Designing a minibinder for an anti-sigma factor antagonist

A phenylalanine on a surface loop marks the binding site on this target, an anti-sigma factor antagonist from Labedaea rhizosphaerae (the sequence may cover just one domain). All structures and binding outcomes here come from a structure prediction model, with nothing measured.

Target sequence: MPDELSRQLVTVAVPRGHGRRRVSEQVIDLSETLLTVQRESRDDALVLRFEGQVDILSAPKMRTELDAAITEADETLVADLTGLTFLGSVGIAELMRVQQQSDAGNIHFVVVAPQFIRRLLDLTGVSSTLDVRATEGDVRA

Starting binder, 91 residues: MVRERARASIKRYAESIGVDDSVIDFAVENVREKLDSYGSLEPVIEELARRLFEENNPDGFYDYEEYDYDYEFADDFVFDVLNFVLMLEDQ

The predicted pose of the binder on its target:
């Protein structure tokens, strides 16, 4: 293997890093146009509002924003996904990682999602692990 | 536009695991069929895992640990395809 850095691939960003890597080195430049994230502070909650697509290109941006937010939240962190048109498996991995961190830090992590994402999470069984809501107004202790 | 961007996200993951457009089309059709029939997605995942495993092991040597990884990649891919199909239904 002549270049270990060029072989650091999607499998590291996706929690399955064994055996196969096909990620183009030029894909990093596209992540800035695929996903936008707005931060909004409210009383006892910190809200991240995501718009666009979360896939292998943009998941690192999602991760960076969530990592910063979980360290700054007081009681509640809200991931507002209602502006997403796609939430890939890599994005689910980031939400699950943040759930574990929030449990450790006594932060209530809430995911607000559009109908197709809520259906996706229900059908795949992921919703049993996350606190998933249809609207921000449903956020309760 | 939204459809095209979502399909591009699927294609990027497919390329990262060695899956081409014909396999994407197969997956979309079969996921849609299973949703319409209230069927399990497991057969779709298994067929894709089998294809990935055969591509990674052309001489037929079976390694259970490698098959588990191919199954996990197939599961993730089917998840992405389901995401796309559900998004289209909400349009």
């Amino acid at each position: 293997m002549p270049d270990e850095l060029s072989r650091q691939l999607v499998t590291v960003a996706v929690p399955r890093g064994h055996g196969r890597r096909r990620v183009s080195e030029q894909v990093i430049d596209l992540s800035e146009t695929l996903l936008t994230v707005q931060r909004e502070s409210r009383d006892d909650a910190l809200v991240l509002r995501f718009e666009g697509q979360v896939d292998i290109l943009s998941a690192p941006k999602m991760r960076t924003e969530l990592d910063a937010a979980i360290t700054e939240a007081d009681e509640t962190l809200v991931a507002d996904l209602t502006g997403l048109t796609f939430l890939g498996s890599v994005g689910i991995a980031e939400l699950m990682r943040v759930q574990q961190q929030s449990d450790a830090g006594n932060i209530h992590f809430v995911v607000v999602a559009p109908q197709f994402i809520r259906r996706l999470l229900d059908l795949t069984g992921v919703s049993s692990t996350l606190d998933v809501r249809a609207t921000e107004g449903d956020v309760r202790a | 536009m939204v459809r095209e961007r979502a399909r591009a996200s699927i294609k990027r993951y497919a390329e990262s695991i060695g899956v081409d457009d014909s396999v994407i089309d197969f997956a979309v059709e079969n996921v849609r069929e299973k949703l319409d029939s209230y069927g399990s997605l497991e057969p779709v995942i298994e067929e894709l895992a089998r294809r990935l495993f055969e591509e990674n092991n052309p001489d037929g040597f079976y390694d259970y640990e490698e098959y588990d990884y191919d199954y996990e990649f197939a599961d993730d891919f089917v998840f992405d395809v389901l995401n796309f199909v559900l998004m289209l239904e909400d349009q």

The phenylalanine is target F86, and both helix 1 and helix 4 of the binder lie against it. Helix 1 also reaches target D55, while helix 4 runs past target S89 and along the helix bearing F116, R119, L120 and L123. Each round makes replacements in the baseline, the best design so far. Replacements always refer to the binder.

1. How would you describe the impact of N56E/E72D on predicted binding? Result: Strongly negative, most likely. Neither binder N56 in helix 3 nor E72 in helix 4 has a steady contact with the target, yet the variant cannot be placed with confidence. It adds one negative charge and shortens the side chain carrying another, but the contacts do not explain the loss.

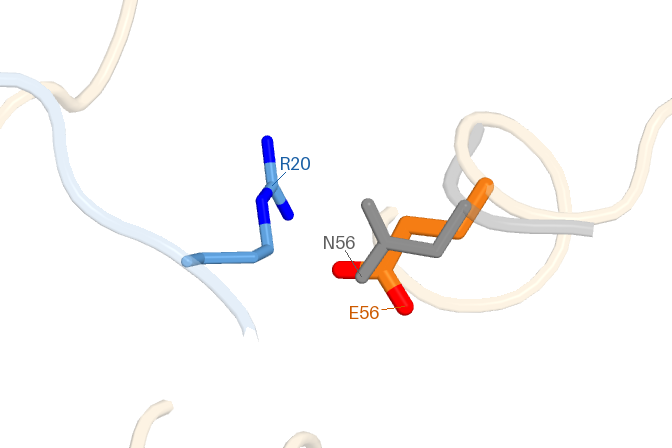
N56E near target R20, with the variant laid onto the earlier pose; close-ups show old side chains in gray, new ones in orange and target residues in blue. Dashes in these pictures mark polar contacts in a single prediction; the text goes by what most predictions agree on, which may be fewer bonds.

2. Say whether E72L/F73W raises predicted binding. Result: It doesn't; it lowers it sharply. In helix 4 of the baseline, E72 makes no lasting contact and F73 only grazes target T11 and R16. The variant has no reliable pose. Losing a charge and enlarging a ring might disturb the helix's packing, though neither replacement can be singled out.

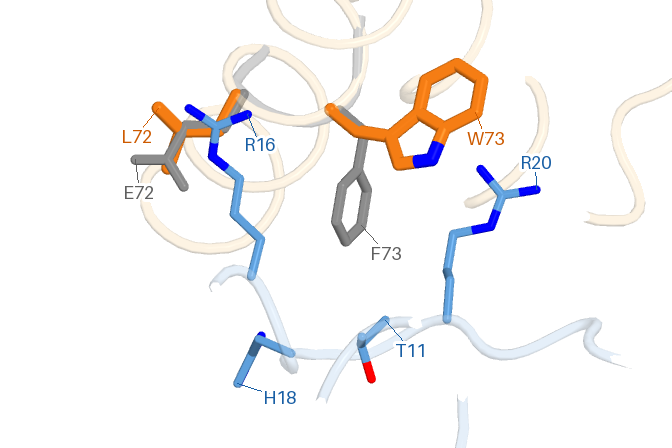
E72L/F73W laid onto the earlier pose, near target T11, R16, H18 and R20.

3. Characterise the effect of L35H on predicted binding. Result: Very unfavourable: modelled binding suffers badly. Binder L35, in helix 2, just brushes target L123, and with histidine there the model finds no convincing arrangement. A polar ring may fit poorly where leucine sits, but so faint a contact explains little.

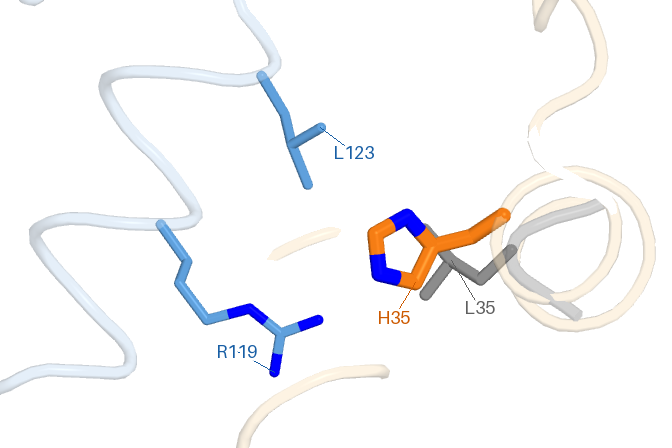
L35H laid onto the earlier pose, beside target R119 and L123.

4. What verdict would you give V2L/A6D for predicted binding? Result: Unfavourable; computed binding goes far down. In helix 1, V2 rests on target T85 and A6 on target F86. The variant's placement is uncertain. Aspartate would press a charge against an aromatic face, a plausible cause, but the larger leucine may contribute too.

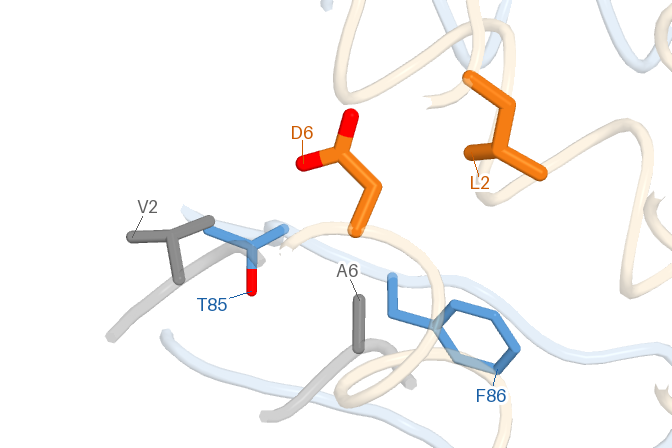
V2L/A6D laid onto the earlier pose, against target T85 and F86.

5. Is the S9F/D90L variant predicted to be a stronger binder? Result: No, it's expected to be far weaker. Binder S9, in helix 1, hydrogen-bonds to target D55 and lies against F86. Binder D90, at the end of helix 4, touches target Q115 and F116 and hydrogen-bonds to the F116 backbone. Neither new side chain can form such bonds, which may be why no dependable pose emerges.

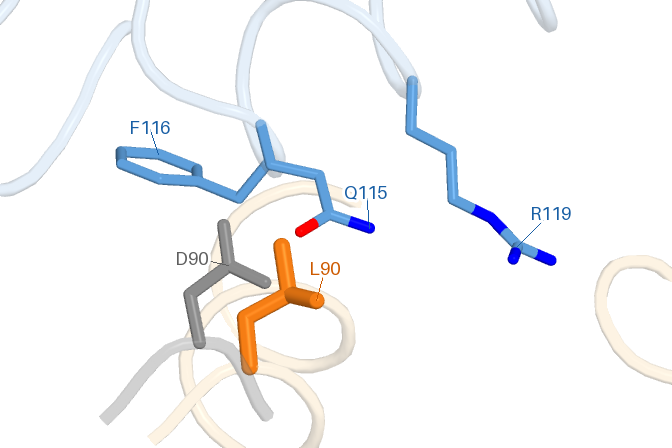
D90L with target Q115, F116 and R119.

6. True or false: the L35K/E55W variant would outperform the baseline in predicted binding. Result: False, the two would roughly tie in the model. Binder K35 skims target R119 and L123, and binder position 55, in helix 3, has no steady contact before or after. The pose moves, bringing binder Y38 against target T124. Position 35 can evidently hold a polar residue, at least in this pairing, so polarity alone does not explain round 3.

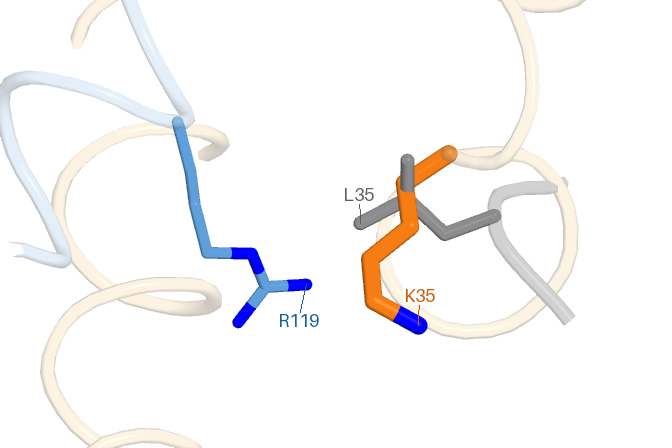
L35K near target R119, with the old binder laid onto the new pose.

7. How would you describe the impact of D68E/N83S on predicted binding? Result: Strongly positive, most likely. Both lie in helix 4, where position 68 makes no steady contact either way. Like N83, binder S83 meets target F86 and L120 and hydrogen-bonds to the L87 backbone, though it no longer packs against L87. The binder resettles, and its D90 gains a hydrogen bond to target Q115. The smaller serine may let the helix seat better, but the two replacements are not tested apart. This variant becomes the baseline.

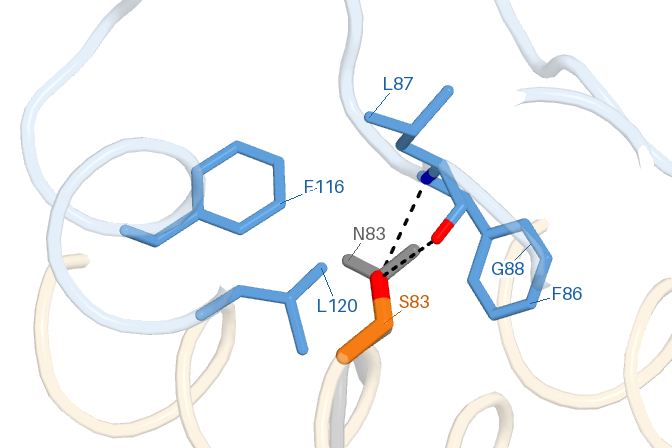
N83S among target F86, L87, G88, F116 and L120.

8. Say whether S9N/F73Y raises predicted binding. Result: It doesn't; it lowers it greatly. Binder N9 keeps the hydrogen bond to target D55 but loses serine's contact with F86. As the pose shifts, binder Y73 comes to brush target V14, P15 and R16, where F73 has no steady contact in this baseline. Bonding to D55 may not suffice without a close fit to F86, although the tyrosine could also be responsible.

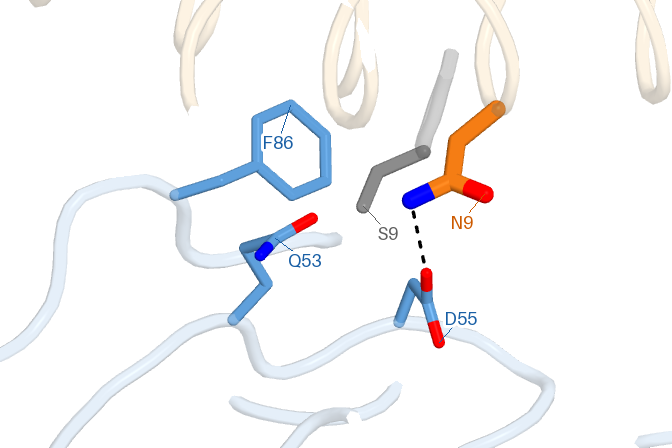
S9N with target Q53, D55 and F86.

9. Characterise the effect of L35H on predicted binding, now in the baseline carrying D68E/N83S. Result: Unfavourable: modelled binding suffers. Histidine grazes target L123 as leucine does, but the binder moves. Binder Y38 gains a backbone hydrogen bond with target L123 and contact with T124, and binder N56 reaches target R16. Meanwhile, in helix 1, V2 leaves target T85, A6 leaves F86, and S9 loses its hydrogen bond to D55. The new contacts seem a poor trade for these.

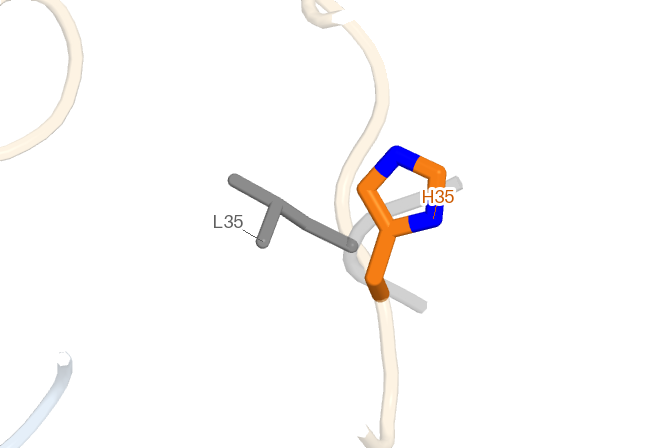
L35H, with the old binder laid onto the new pose and no target residue close enough to draw.

10. What verdict would you give Y13F/Y69A for predicted binding? Result: Favourable; computed binding goes up. Binder position 13, in helix 1, lightly touches target I56 with or without its hydroxyl. Position 69, in helix 4, loses a large ring that has no steady target contact. The pose adjusts, but the contacts do not reveal why this helps or which replacement matters. Both join the baseline.

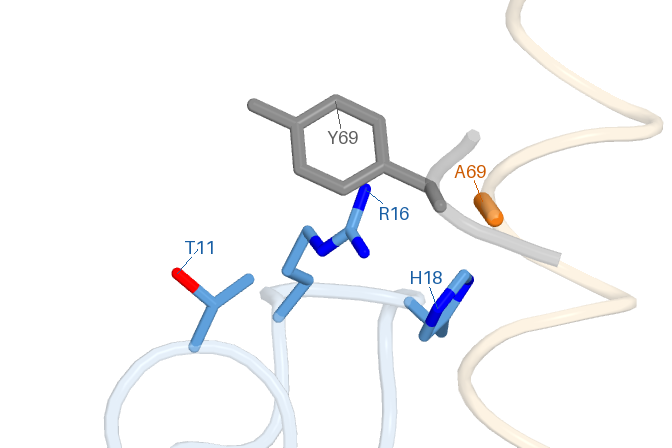
Y69A near target T11, R16 and H18.

11. Is the S16A variant predicted to be a stronger binder? Result: No, it's expected to bind about as well. Serine and alanine at this helix 1 position both just reach target I56. Despite a shift in pose, the hydroxyl appears to matter little. The baseline keeps S16.

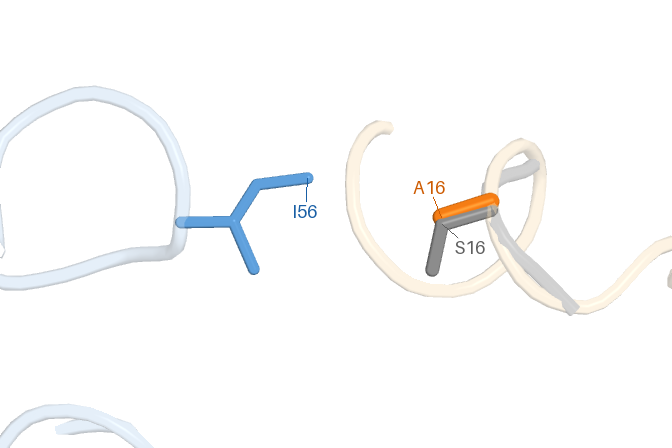
S16A beside target I56, with the old binder laid onto the new pose.

12. True or false: the M87F variant would outperform the baseline in predicted binding. Result: False, the model puts the two about level. In helix 4, methionine and phenylalanine each lie against target T85 and F116. The pose changes, but the ring finds no new partner, suggesting that either hydrophobic side chain serves. M87 stays.

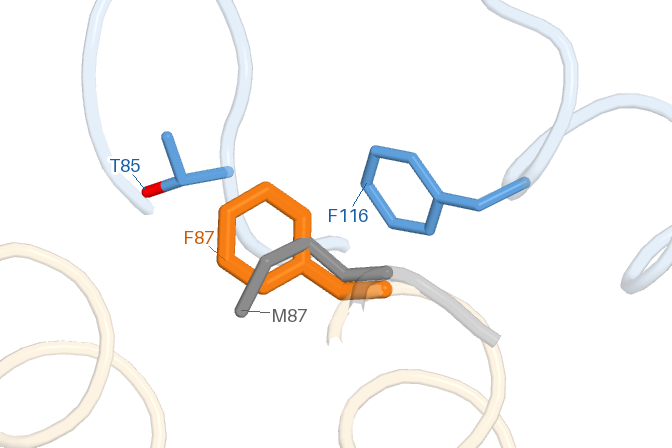
M87F with target T85 and F116.

13. How would you describe the impact of I10W/A69T on predicted binding? Result: Very negative, most likely. Binder I10 sits against target F86, whereas W10 scarcely reaches it. In the shifted pose, binder A6 also loses F86, and S9 no longer packs against D55 or F86. Position 69 still has no steady contact. Tryptophan's bulk may pry helix 1 away, though a role for threonine cannot be excluded.

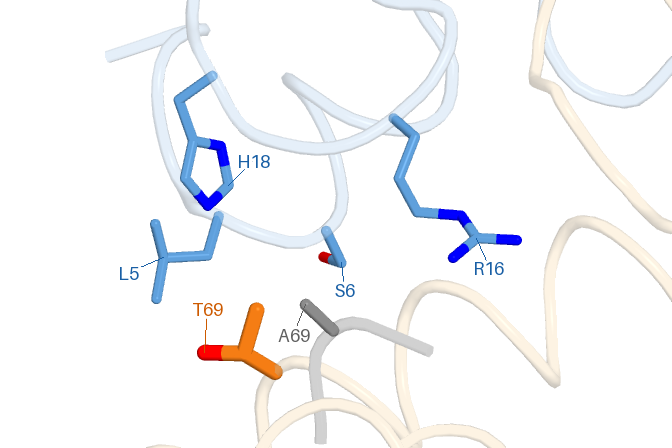
A69T near target L5, S6, R16 and H18.

14. Say whether R12K/E89D raises predicted binding. Result: It doesn't; it lowers it steeply. Binder R12, in helix 1, forms a salt bridge with target D55 and lies along L34 and L57, while K12 only skims L30 and L57. In helix 4, the salt bridge from binder E89 to target R119 dwindles to a faint touch with D89, and binder D90 loses its own bridge to R119. Both replacements preserve charge, so reach and shape probably matter at one or both positions.

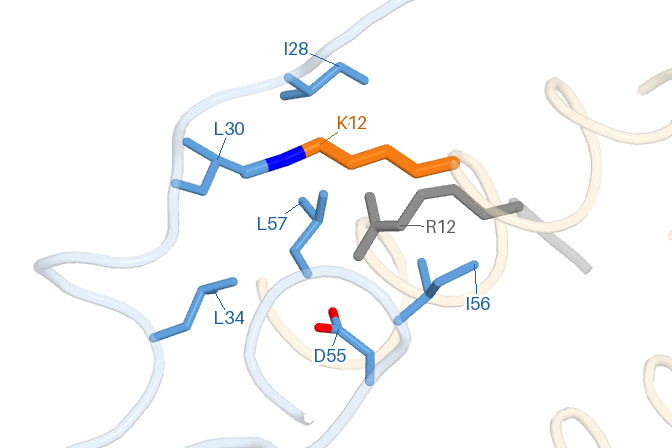
R12K among target I28, L30, L34, D55, I56 and L57.

15. Characterise the effect of S9H/D76V on predicted binding. Result: Highly unfavourable: modelled binding drops a long way. Binder H9 gives up target D55 and F86 and merely grazes Q53. In helix 4, V76 hardly meets target S89, which D76 rests against. The binder shifts, its Y38 engaging target L123 and T124 and its E66 reaching R16, while V2 leaves target T85 and both A6 and V10's forerunner at this position, I10, leave F86. As in round 9, helix 1 loses its seat, though either replacement could be the cause.

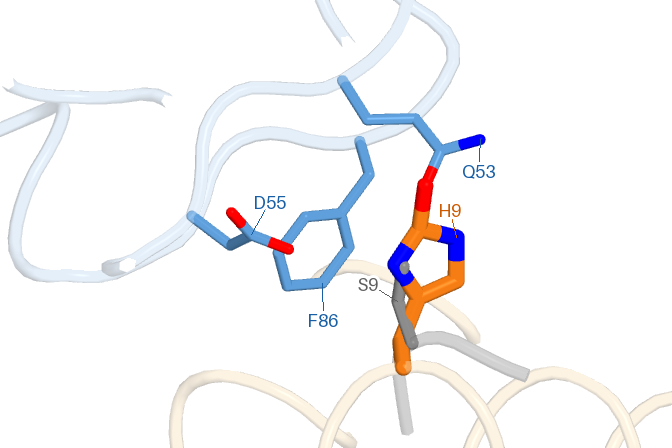
S9H with target Q53, D55 and F86.

16. What verdict would you give V2T for predicted binding? Result: Neutral; computed binding is about flat. Threonine has nearly valine's shape and, though the pose moves, still rests on target T85. This end of helix 1 seems to tolerate a hydroxyl. The baseline retains V2.

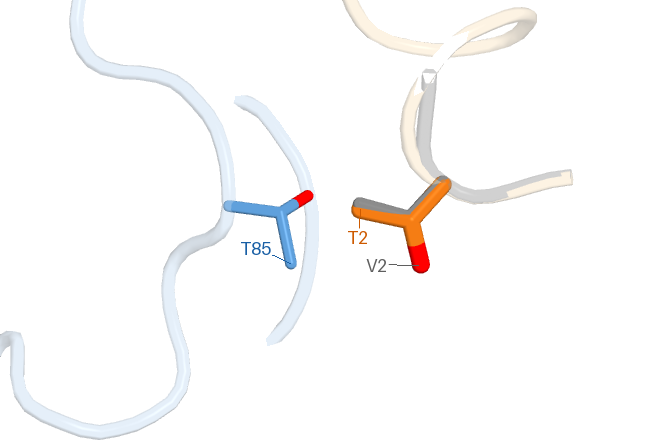
V2T against target T85, with the old binder laid onto the new pose.

17. Is the I10V variant predicted to be a stronger binder? Result: Yes, stronger in the model. Binder V10 keeps the contact with target F86 using one carbon fewer, which may let helix 1 settle more comfortably. The pose shifts and binder D90 loses its salt bridge to target R119, so that bridge appears dispensable. I10V is carried forward.

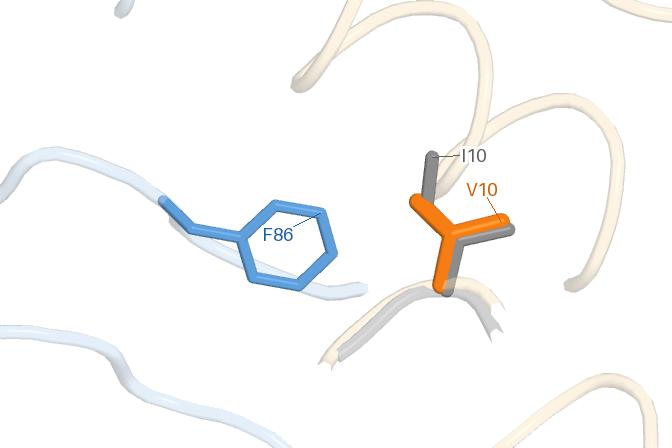
I10V against target F86, with the old binder laid onto the new pose.

The best design overall carries I10V/Y13F/D68E/Y69A/N83S. It is predicted to bind far better than the starting design, and its interface is modelled with confidence.

Final sequence: MVRERARASVKRFAESIGVDDSVIDFAVENVREKLDSYGSLEPVIEELARRLFEENNPDGFYDYEEYEADYEFADDFVFDVLSFVLMLEDQ

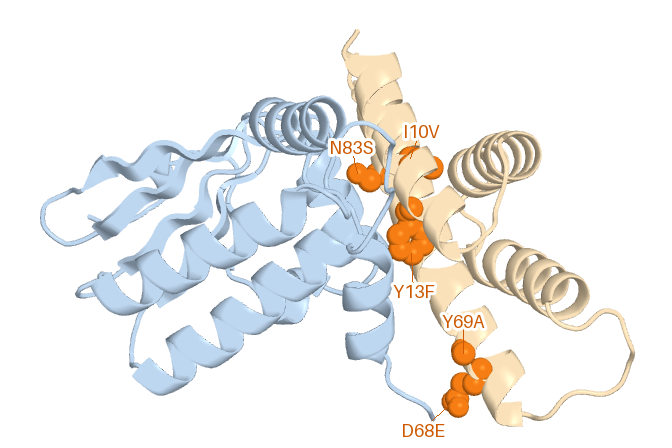
The final complex, with the target in pale blue, the binder in pale orange and side chains that differ from the start as orange spheres.

For this target, the predictions favour compact side chains around F86: binder A6, S9, V10 and S83, with S9 hydrogen-bonding to target D55 and S83 to the backbone of target L87. Every variant with a larger residue at 6, 9 or 10 than the start fares much worse, although each also carries a second replacement.

Along helix 4, the favoured design lays hydrophobic F79, L82 and L86 over the patch around target L120 and L123, and binder D80 hydrogen-bonds to target S89. These four positions are never varied, so their support comes from the modelled structure alone. At the edges, the predictions favour keeping binder R12 paired with target D55, E89 with R119, and D90 with Q115 and the F116 backbone.

Modelled binding tolerates threonine at binder position 2, alanine at 16 and phenylalanine at 87. The predictions argue against histidine at 35, against swapping R12 and E89 together for shorter residues of the same charge, and against gaining peripheral contacts at the cost of helix 1's hold on target D55, T85 and F86.